Binding a protein surface means replacing the water around its polar groups with suitable partners while covering its nonpolar ones. The target here, a DUF1579 domain-containing protein from Bacteroidota, posed that problem with a sequence in which acidic and hydrophobic side chains were closely interspersed. The starting design was an 85-residue minibinder, itself rich in acidic residues. All structures and outcomes were computed, with effects on binding judged from predicted complexes and never measured.

Target sequence: MNKLKSLTGKWEGEYTLGPEYESDEGKTFEFILDLIAENGTFVGKCIEREMSEQLVEPIIISGFWNEELISFTKQYPFSYYIDENGELVIDRTKEHPEIVYTGVYNSLSDCFSGDFEMVIESIPGSDCWIESVLTGKWLMKKMEIS

Starting binder: FNLPDELERTVEDGDVTYYLFVRISLDDDGDLIAILDVVVVDPDGRISSYRKHIPLAAVPDAEEMNISDLMDYAFDLFLDVMRSR

Here is the predicted structure of the unmutated complex.
Amino acid sequence: MNKLKSLTGKWEGEYTLGPEYESDEGKTFEFILDLIAENGTFVGKCIEREMSEQLVEPIIISGFWNEELISFTKQYPFSYYIDENGELVIDRTKEHPEIVYTGVYNSLSDCFSGDFEMVIESIPGSDCWIESVLTGKWLMKKMEIS
Amino acid sequence: FNLPDELERTVEDGDVTYYLFVRISLDDDGDLIAILDVVVVDPDGRISSYRKHIPLAAVPDAEEMNISDLMDYAFDLFLDVMRSR
Repeated sequence: MNKLKSLTGKWEGEYTLGPEYESDEGKTFEFILDLIAENGTFVGKCIEREMSEQLVEPIIISGFWNEELISFTKQYPFSYYIDENGELVIDRTKEHPEIVYTGVYNSLSDCFSGDFEMVIESIPGSDCWIESVLTGKWLMKKMEIS
Repeated sequence: FNLPDELERTVEDGDVTYYLFVRISLDDDGDLIAILDVVVVDPDGRISSYRKHIPLAAVPDAEEMNISDLMDYAFDLFLDVMRSR
């Protein structure tokens, strides 16, 4: 029986801000995903410590996996930013841009890892458009429950 | 094309470095599109990332271009947009 290789369950991970975040590059944030998977797709919720004291609404996870490649989106229920004092400022009247996570399974380390990206701005051109993108890295391992 | 459907290149212009990656893909309608990723490193070492989308139907004489020609065309358009006054 391929015990995998269901994604159902809790996963602990971290994401690290990429170079586009300038002085915040390399900052790392922990998360837990609580996933329910069926037939190559999955949905779930994300818990992030920095947000948990202020969130009533869940951070939504939705994605797919084919035993080797994984792709999912993370959607905060609101727009937010960190102000000059390092404090979280939430704007519930605006939707946060969707964050796309992609990655692969590494059997040696028993984890998923990859990249995330977030499009934050579109700059129109006459025959094209340019997207401004923030990127970073991520990884997660399934939590040992038993 | 005689080359792979993707190409990487580094361009230095004074103290600014551009890391370019172009690839050919399909849009939602199944039409060919060129996607150029640009990572810009300015003189202070600050990094910005961009993604440019160009339908090949909008590229003059695209059928006569190899992947390097497409990258050059896409990068010139990128620079034109980013030089906005």

Each variant was compared with the parent sequence, the best design up to that point. The first parent had no reliably predicted position on the target, so none of its residues had assignable contacts.

## Variant 1: H53F and D80R

The binder's His53, in its fourth strand, became phenylalanine, and Asp80, in its helix, became arginine. By the model, binding was about as likely as before. An added nonpolar ring and a reversed charge together left the binder without a defined pose.

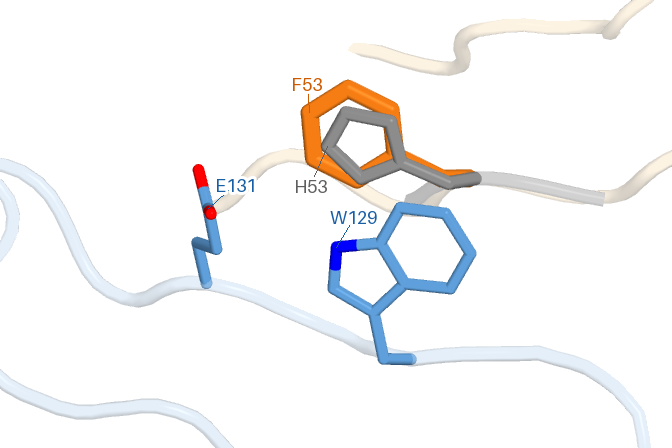
H53F is shown near the target's Trp129 and Glu131, with the old side chain gray, the new one orange and target residues blue. Only one of the repeated predictions is pictured each time, with dashes for its possible hydrogen bonds; some don't hold up in repeat predictions, and the text doesn't count them.

## Variant 2: M82V

In the binder's helix, flexible Met82 gave way to the shorter, branched valine. The model judged this variant less likely to bind. Valine generally suits helices less well than methionine, but no dependable interface was available to explain the result.

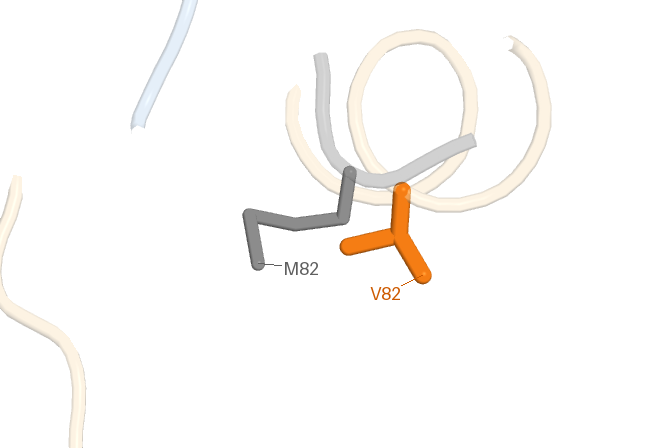
M82V is shown with the old binder laid onto the new pose and no target residue close enough to draw.

## Variant 3: I47Y and R51N

Both substitutions lay in the fourth strand, placing an aromatic ring at binder position 47 and a short, neutral amide at 51. The predicted likelihood of binding fell. Placement remained uncertain, and the two effects could not be separated.

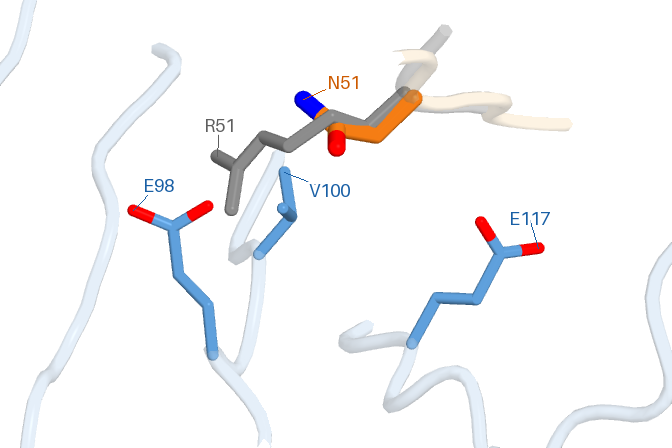
R51N is shown near the target's Glu98, Val100 and Glu117, with the old binder laid onto the new pose.

## Variant 4: R51N and H53F

Two earlier substitutions were combined, removing the charge of the binder's Arg51 and the hydrogen-bonding ring of His53. This pair was also less likely to bind, by the model, and yielded no trustworthy contacts.

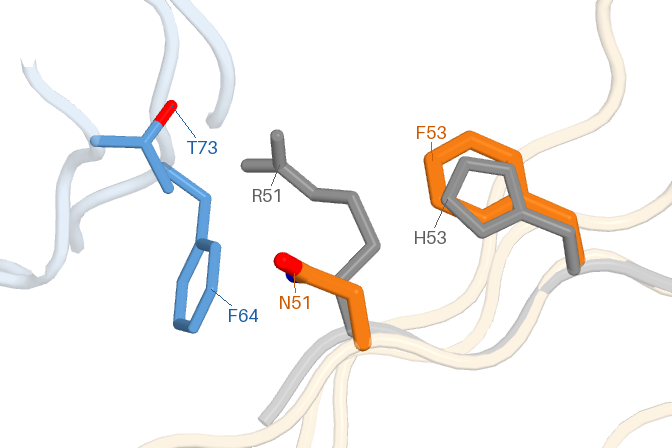
R51N and H53F are shown near the target's Phe64 and Thr73, with the old binder laid onto the new pose.

## Variant 5: R51L and F78H

The binder's strand became more hydrophobic at Arg51, while its helix became more polar at Phe78. Binding was predicted to be less likely. With the pose unresolved, either change could have been responsible.

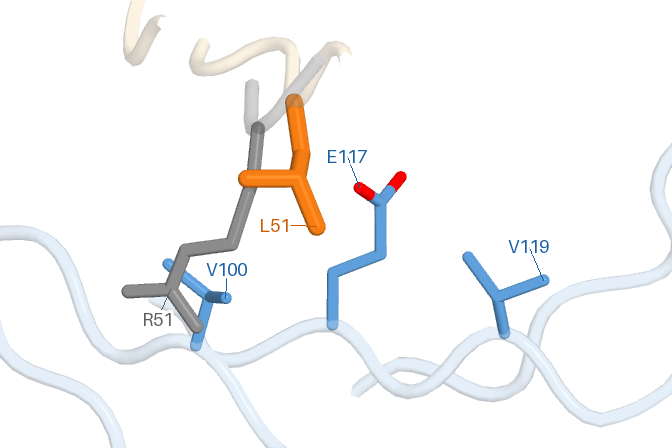
R51L is shown near the target's Val100, Glu117 and Val119, with the old binder laid onto the new pose.

## Variant 6: S48E and M82I

Glutamate replaced the binder's Ser48 in the fourth strand, and isoleucine replaced Met82 in the helix. The modelled prospect of binding hardly moved, and the binder still had no settled position.

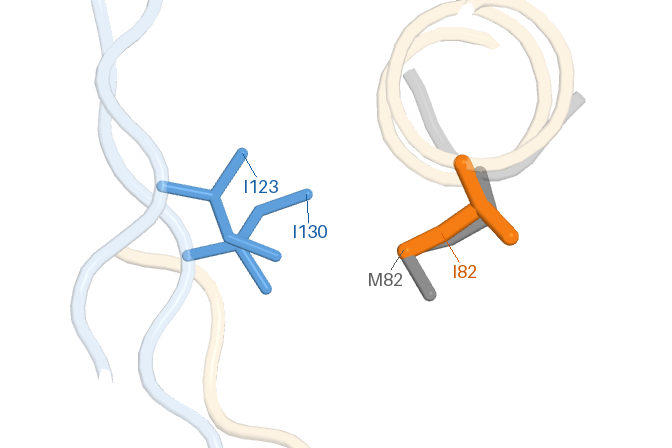
M82I is shown near the target's Ile123 and Ile130.

## Variant 7: I47L

Exchanging the binder's Ile47 for leucine moved a branch point without changing side-chain size. The model made binding less likely. Leucine's weaker preference for strands may have mattered, although no reliable contacts supported an explanation.

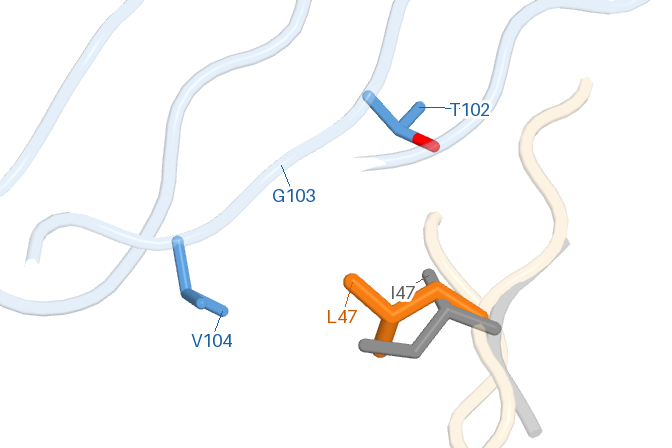
I47L is shown near the target's Thr102, Gly103 and Val104, with the old binder laid onto the new pose.

## Variant 8: R51Y and M82L

Tyrosine took the place of the binder's Arg51, and leucine that of Met82. The variant was less likely to bind than its parent, according to the model, and its docking was again uncertain.

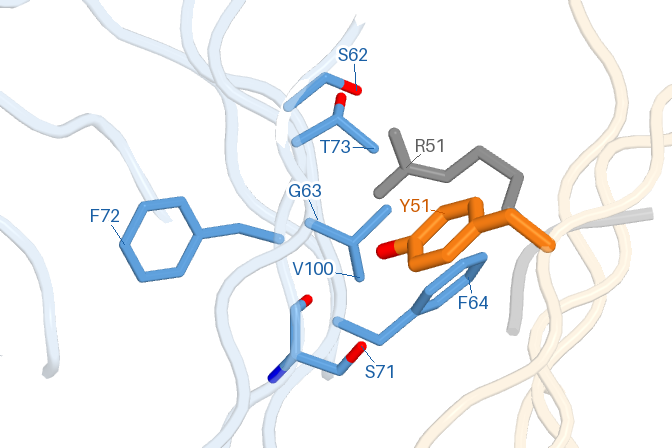
R51Y is shown near target residues including Phe64, Phe72 and Val100, with the old binder laid onto the new pose.

## Variant 9: R51Q and M82L

The same leucine was paired with glutamine at binder position 51, a polar but uncharged choice. Predicted binding again became less likely, with no defined pose. Every variant lacking Arg51 had fallen behind, suggesting a use for its charge, though each had carried a second substitution.

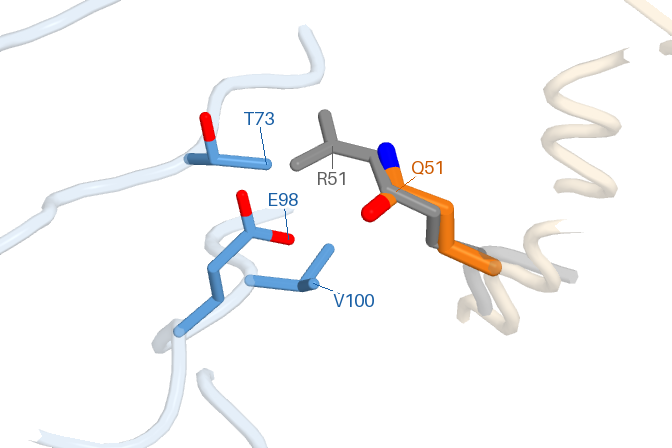
R51Q is shown near the target's Thr73, Glu98 and Val100, with the old binder laid onto the new pose.

## Variant 10: I47T and Y50Q

The binder's Ile47 and Tyr50 were replaced by smaller, more polar residues. By the model, the chance of binding declined. Loss of nonpolar surface from the strand was a plausible cause, but the pose was too uncertain to confirm it.

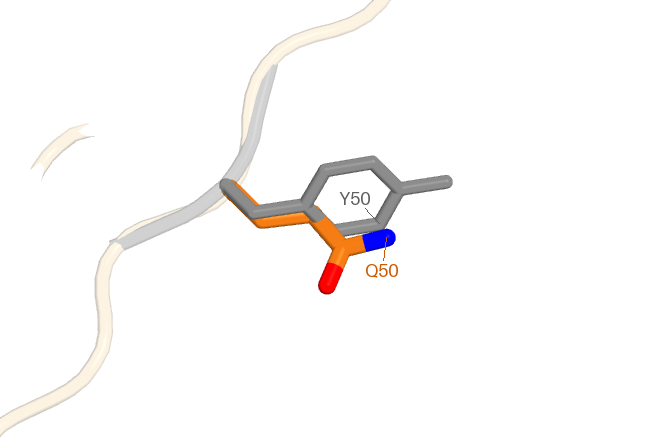
Y50Q is shown with the old binder laid onto the new pose and no target residue within drawing distance.

## Variant 11: S49R and L77K

Positive charges replaced the binder's Ser49 in the fourth strand and Leu77 in the helix, neither of which had an established partner. This variant was more likely to bind, by the model, and became the parent sequence.

A well-defined pose now appeared. Arg49 packed against the target's Glu20 and Val133, formed a salt bridge with Glu20, and shared a backbone hydrogen bond with Val133. Lys77 made no consistent target contact. Arg49 was thus the more evident contributor, although the pair did not isolate it.

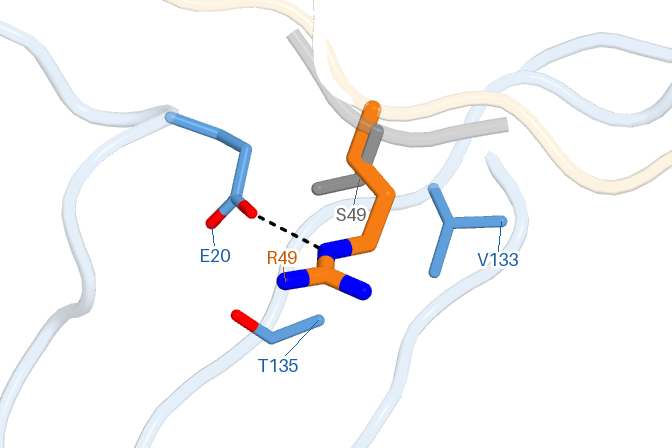
S49R is shown with the target's Glu20, Val133 and Thr135.

## Variant 12: R49V

Valine replaced the binder's Arg49, which had paired with the target's Glu20 and lain against Val133. The model rated binding less likely, so arginine was kept. Val49 preserved the packing on both residues and the backbone hydrogen bond, but could not form the salt bridge. The charge pair therefore appeared to help, although the pose survived without it.

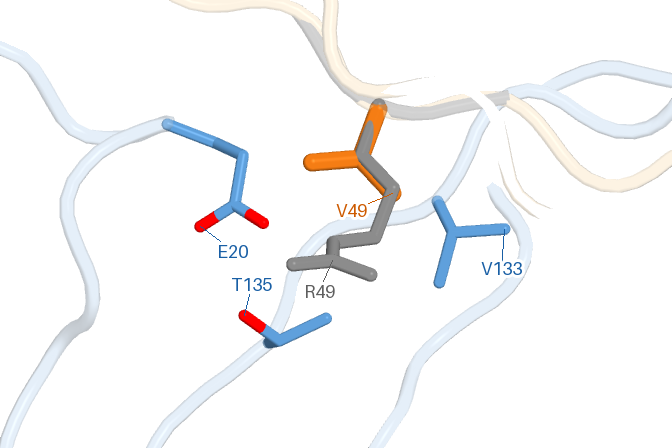
R49V is shown with the target's Glu20, Val133 and Thr135.

## Variant 13: I47V and A58N

The binder's Ile47, resting on the target's Pro19, was shortened to valine, while Ala58, a loop residue with no persistent contact, became asparagine. Binding became more likely in the model, and both substitutions entered the parent sequence.

Val47 still packed on Pro19. Asn58 lay against the target's Asp127 and hydrogen-bonded to its backbone. An amide suits the exposed peptide groups of a loop, so this bond may have explained the gain, but neither substitution was tested alone.

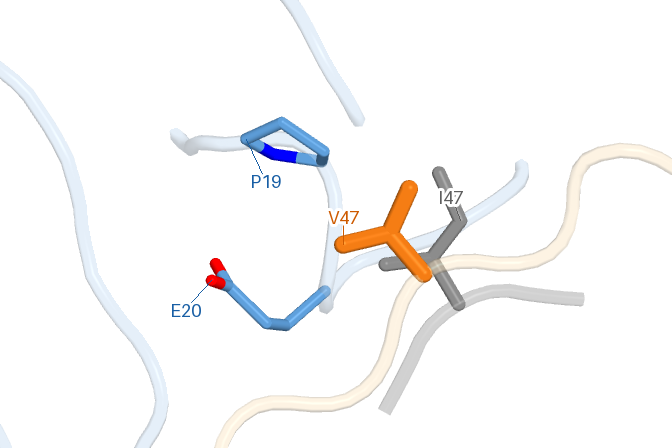
I47V is shown with the target's Pro19 and Glu20.

## Variant 14: I33L and S84A

Ile33, in the binder's third strand, had only grazed the target's Trp129, and Ser84 in the helix had no regular partner. Their replacement by leucine and alanine left predicted binding about as likely, and the parent was retained. Neither new residue touched the target consistently, so little had apparently been gained or lost.

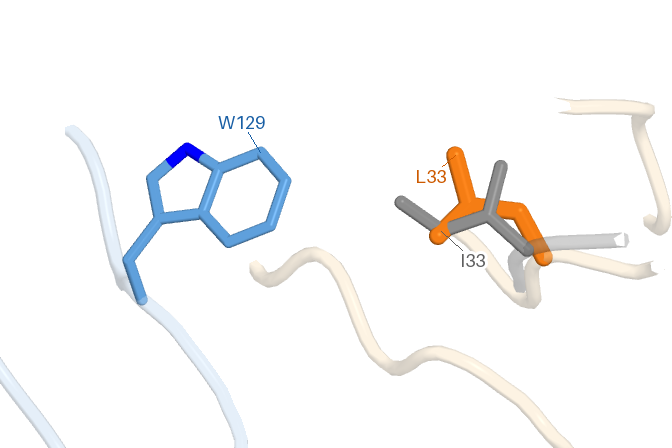
I33L is shown with the target's Trp129.

## Variant 15: S48L and Y50R

Leucine replaced the binder's Ser48, which had brushed the target's Glu20, and arginine replaced Tyr50, which had packed on Ile130 and Ser132. By the model, the variant was far less likely to bind, and the defined pose was lost. Exchanging an aromatic ring for a charge beside hydrophobic Ile130 was a likely cause, though leucine near acidic Glu20 could also have contributed.

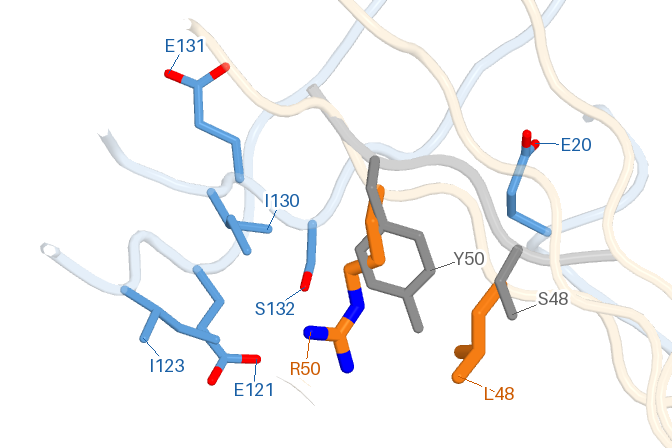
Y50R and S48L are shown with the target's Glu20, Glu121, Ile123, Ile130, Glu131 and Ser132.

## Variant 16: H53F

This substitution was now tried alone. The binder's His53 had packed on the target's Trp129 and Glu131, with a backbone hydrogen bond to the former and a further hydrogen bond to the latter. The modelled likelihood of binding was essentially unchanged, and histidine stayed. Phe53 kept the packing and the backbone bond but lost the bond to Glu131, suggesting that this bond was dispensable or offset by the more hydrophobic ring.

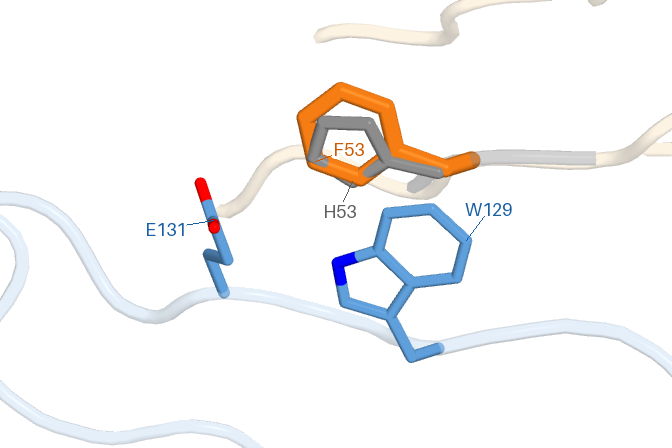
H53F is shown with the target's Trp129 and Glu131.

## Variant 17: K52M

The binder's Lys52, which had lain against the target's Cys128 and Ile130, became methionine. The model found this variant far more likely to bind, and it replaced the parent.

Met52 touched the same residues, but offered similar reach without a charge, which probably avoided the cost of dehydrating an ammonium group against a nonpolar patch. Packing also appeared elsewhere: the binder's Ile33 and Pro55 settled on the target's Trp129, and Lys77 reached Cys128.

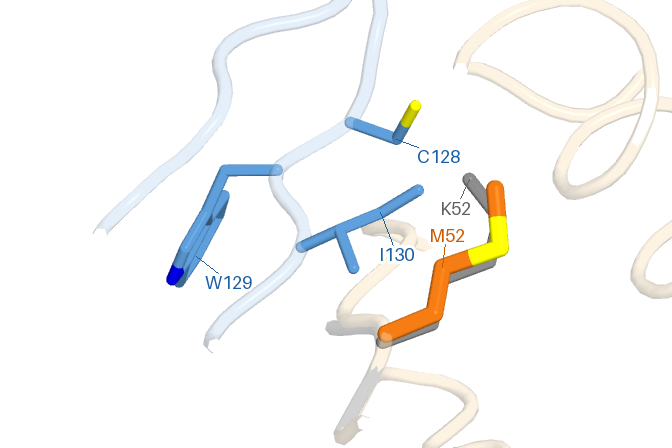
K52M is shown with the target's Cys128, Trp129 and Ile130.

## What the predictions favored

Variant 17 was the best design overall, carrying I47V, S49R, K52M, A58N and L77K. It had a confidently predicted interface and was, by the model, far more likely to bind than the starting design.

Final binder: FNLPDELERTVEDGDVTYYLFVRISLDDDGDLIAILDVVVVDPDGRVSRYRMHIPLANVPDAEEMNISDLMDYAFDKFLDVMRSR

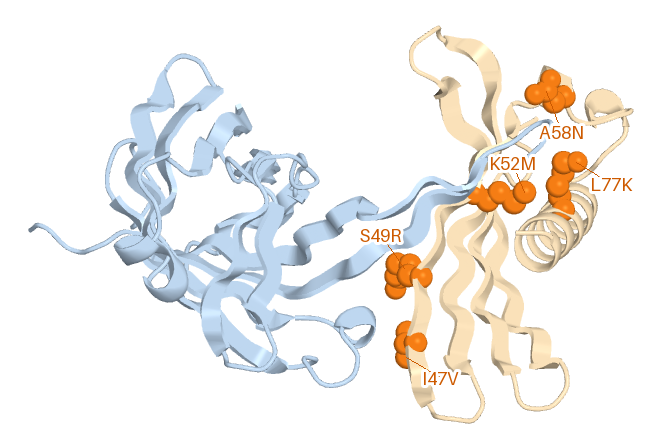
The whole final complex is shown with the target pale blue, the binder pale orange and side chains that differ from the start as orange spheres.

The predictions favored a binder that paired strand to strand with the target, through backbone hydrogen bonds from binder positions 49, 51 and 53 to Val133, Glu131 and Trp129. Beside this pairing, the target's Cys128 and Ile130 were best met by uncharged side chains with ample nonpolar surface. Methionine at binder position 52 had the clearest support, and Tyr50, Ile54, Phe78, Val81 and Met82 completed the cover. The binder's Ile33 and Pro55 lay on Trp129, as did the ring at position 53, where histidine and phenylalanine served about equally.

Positive charge was favored where it could meet a target carboxylate. The binder's Arg49 paired with Glu20, and Arg46, Arg51 and Arg85 paired with Glu22, Glu117 and Glu121, although only position 49 was tested alone. Toward the ends of the site, branched, nonpolar Val47 suited the target's Pro19, and the amide of Asn58 suited the backbone of Asp127. The predictions argued against giving up the salt bridge to Glu20, and against placing a charge over Ile130 from binder position 52 or, less certainly, position 50.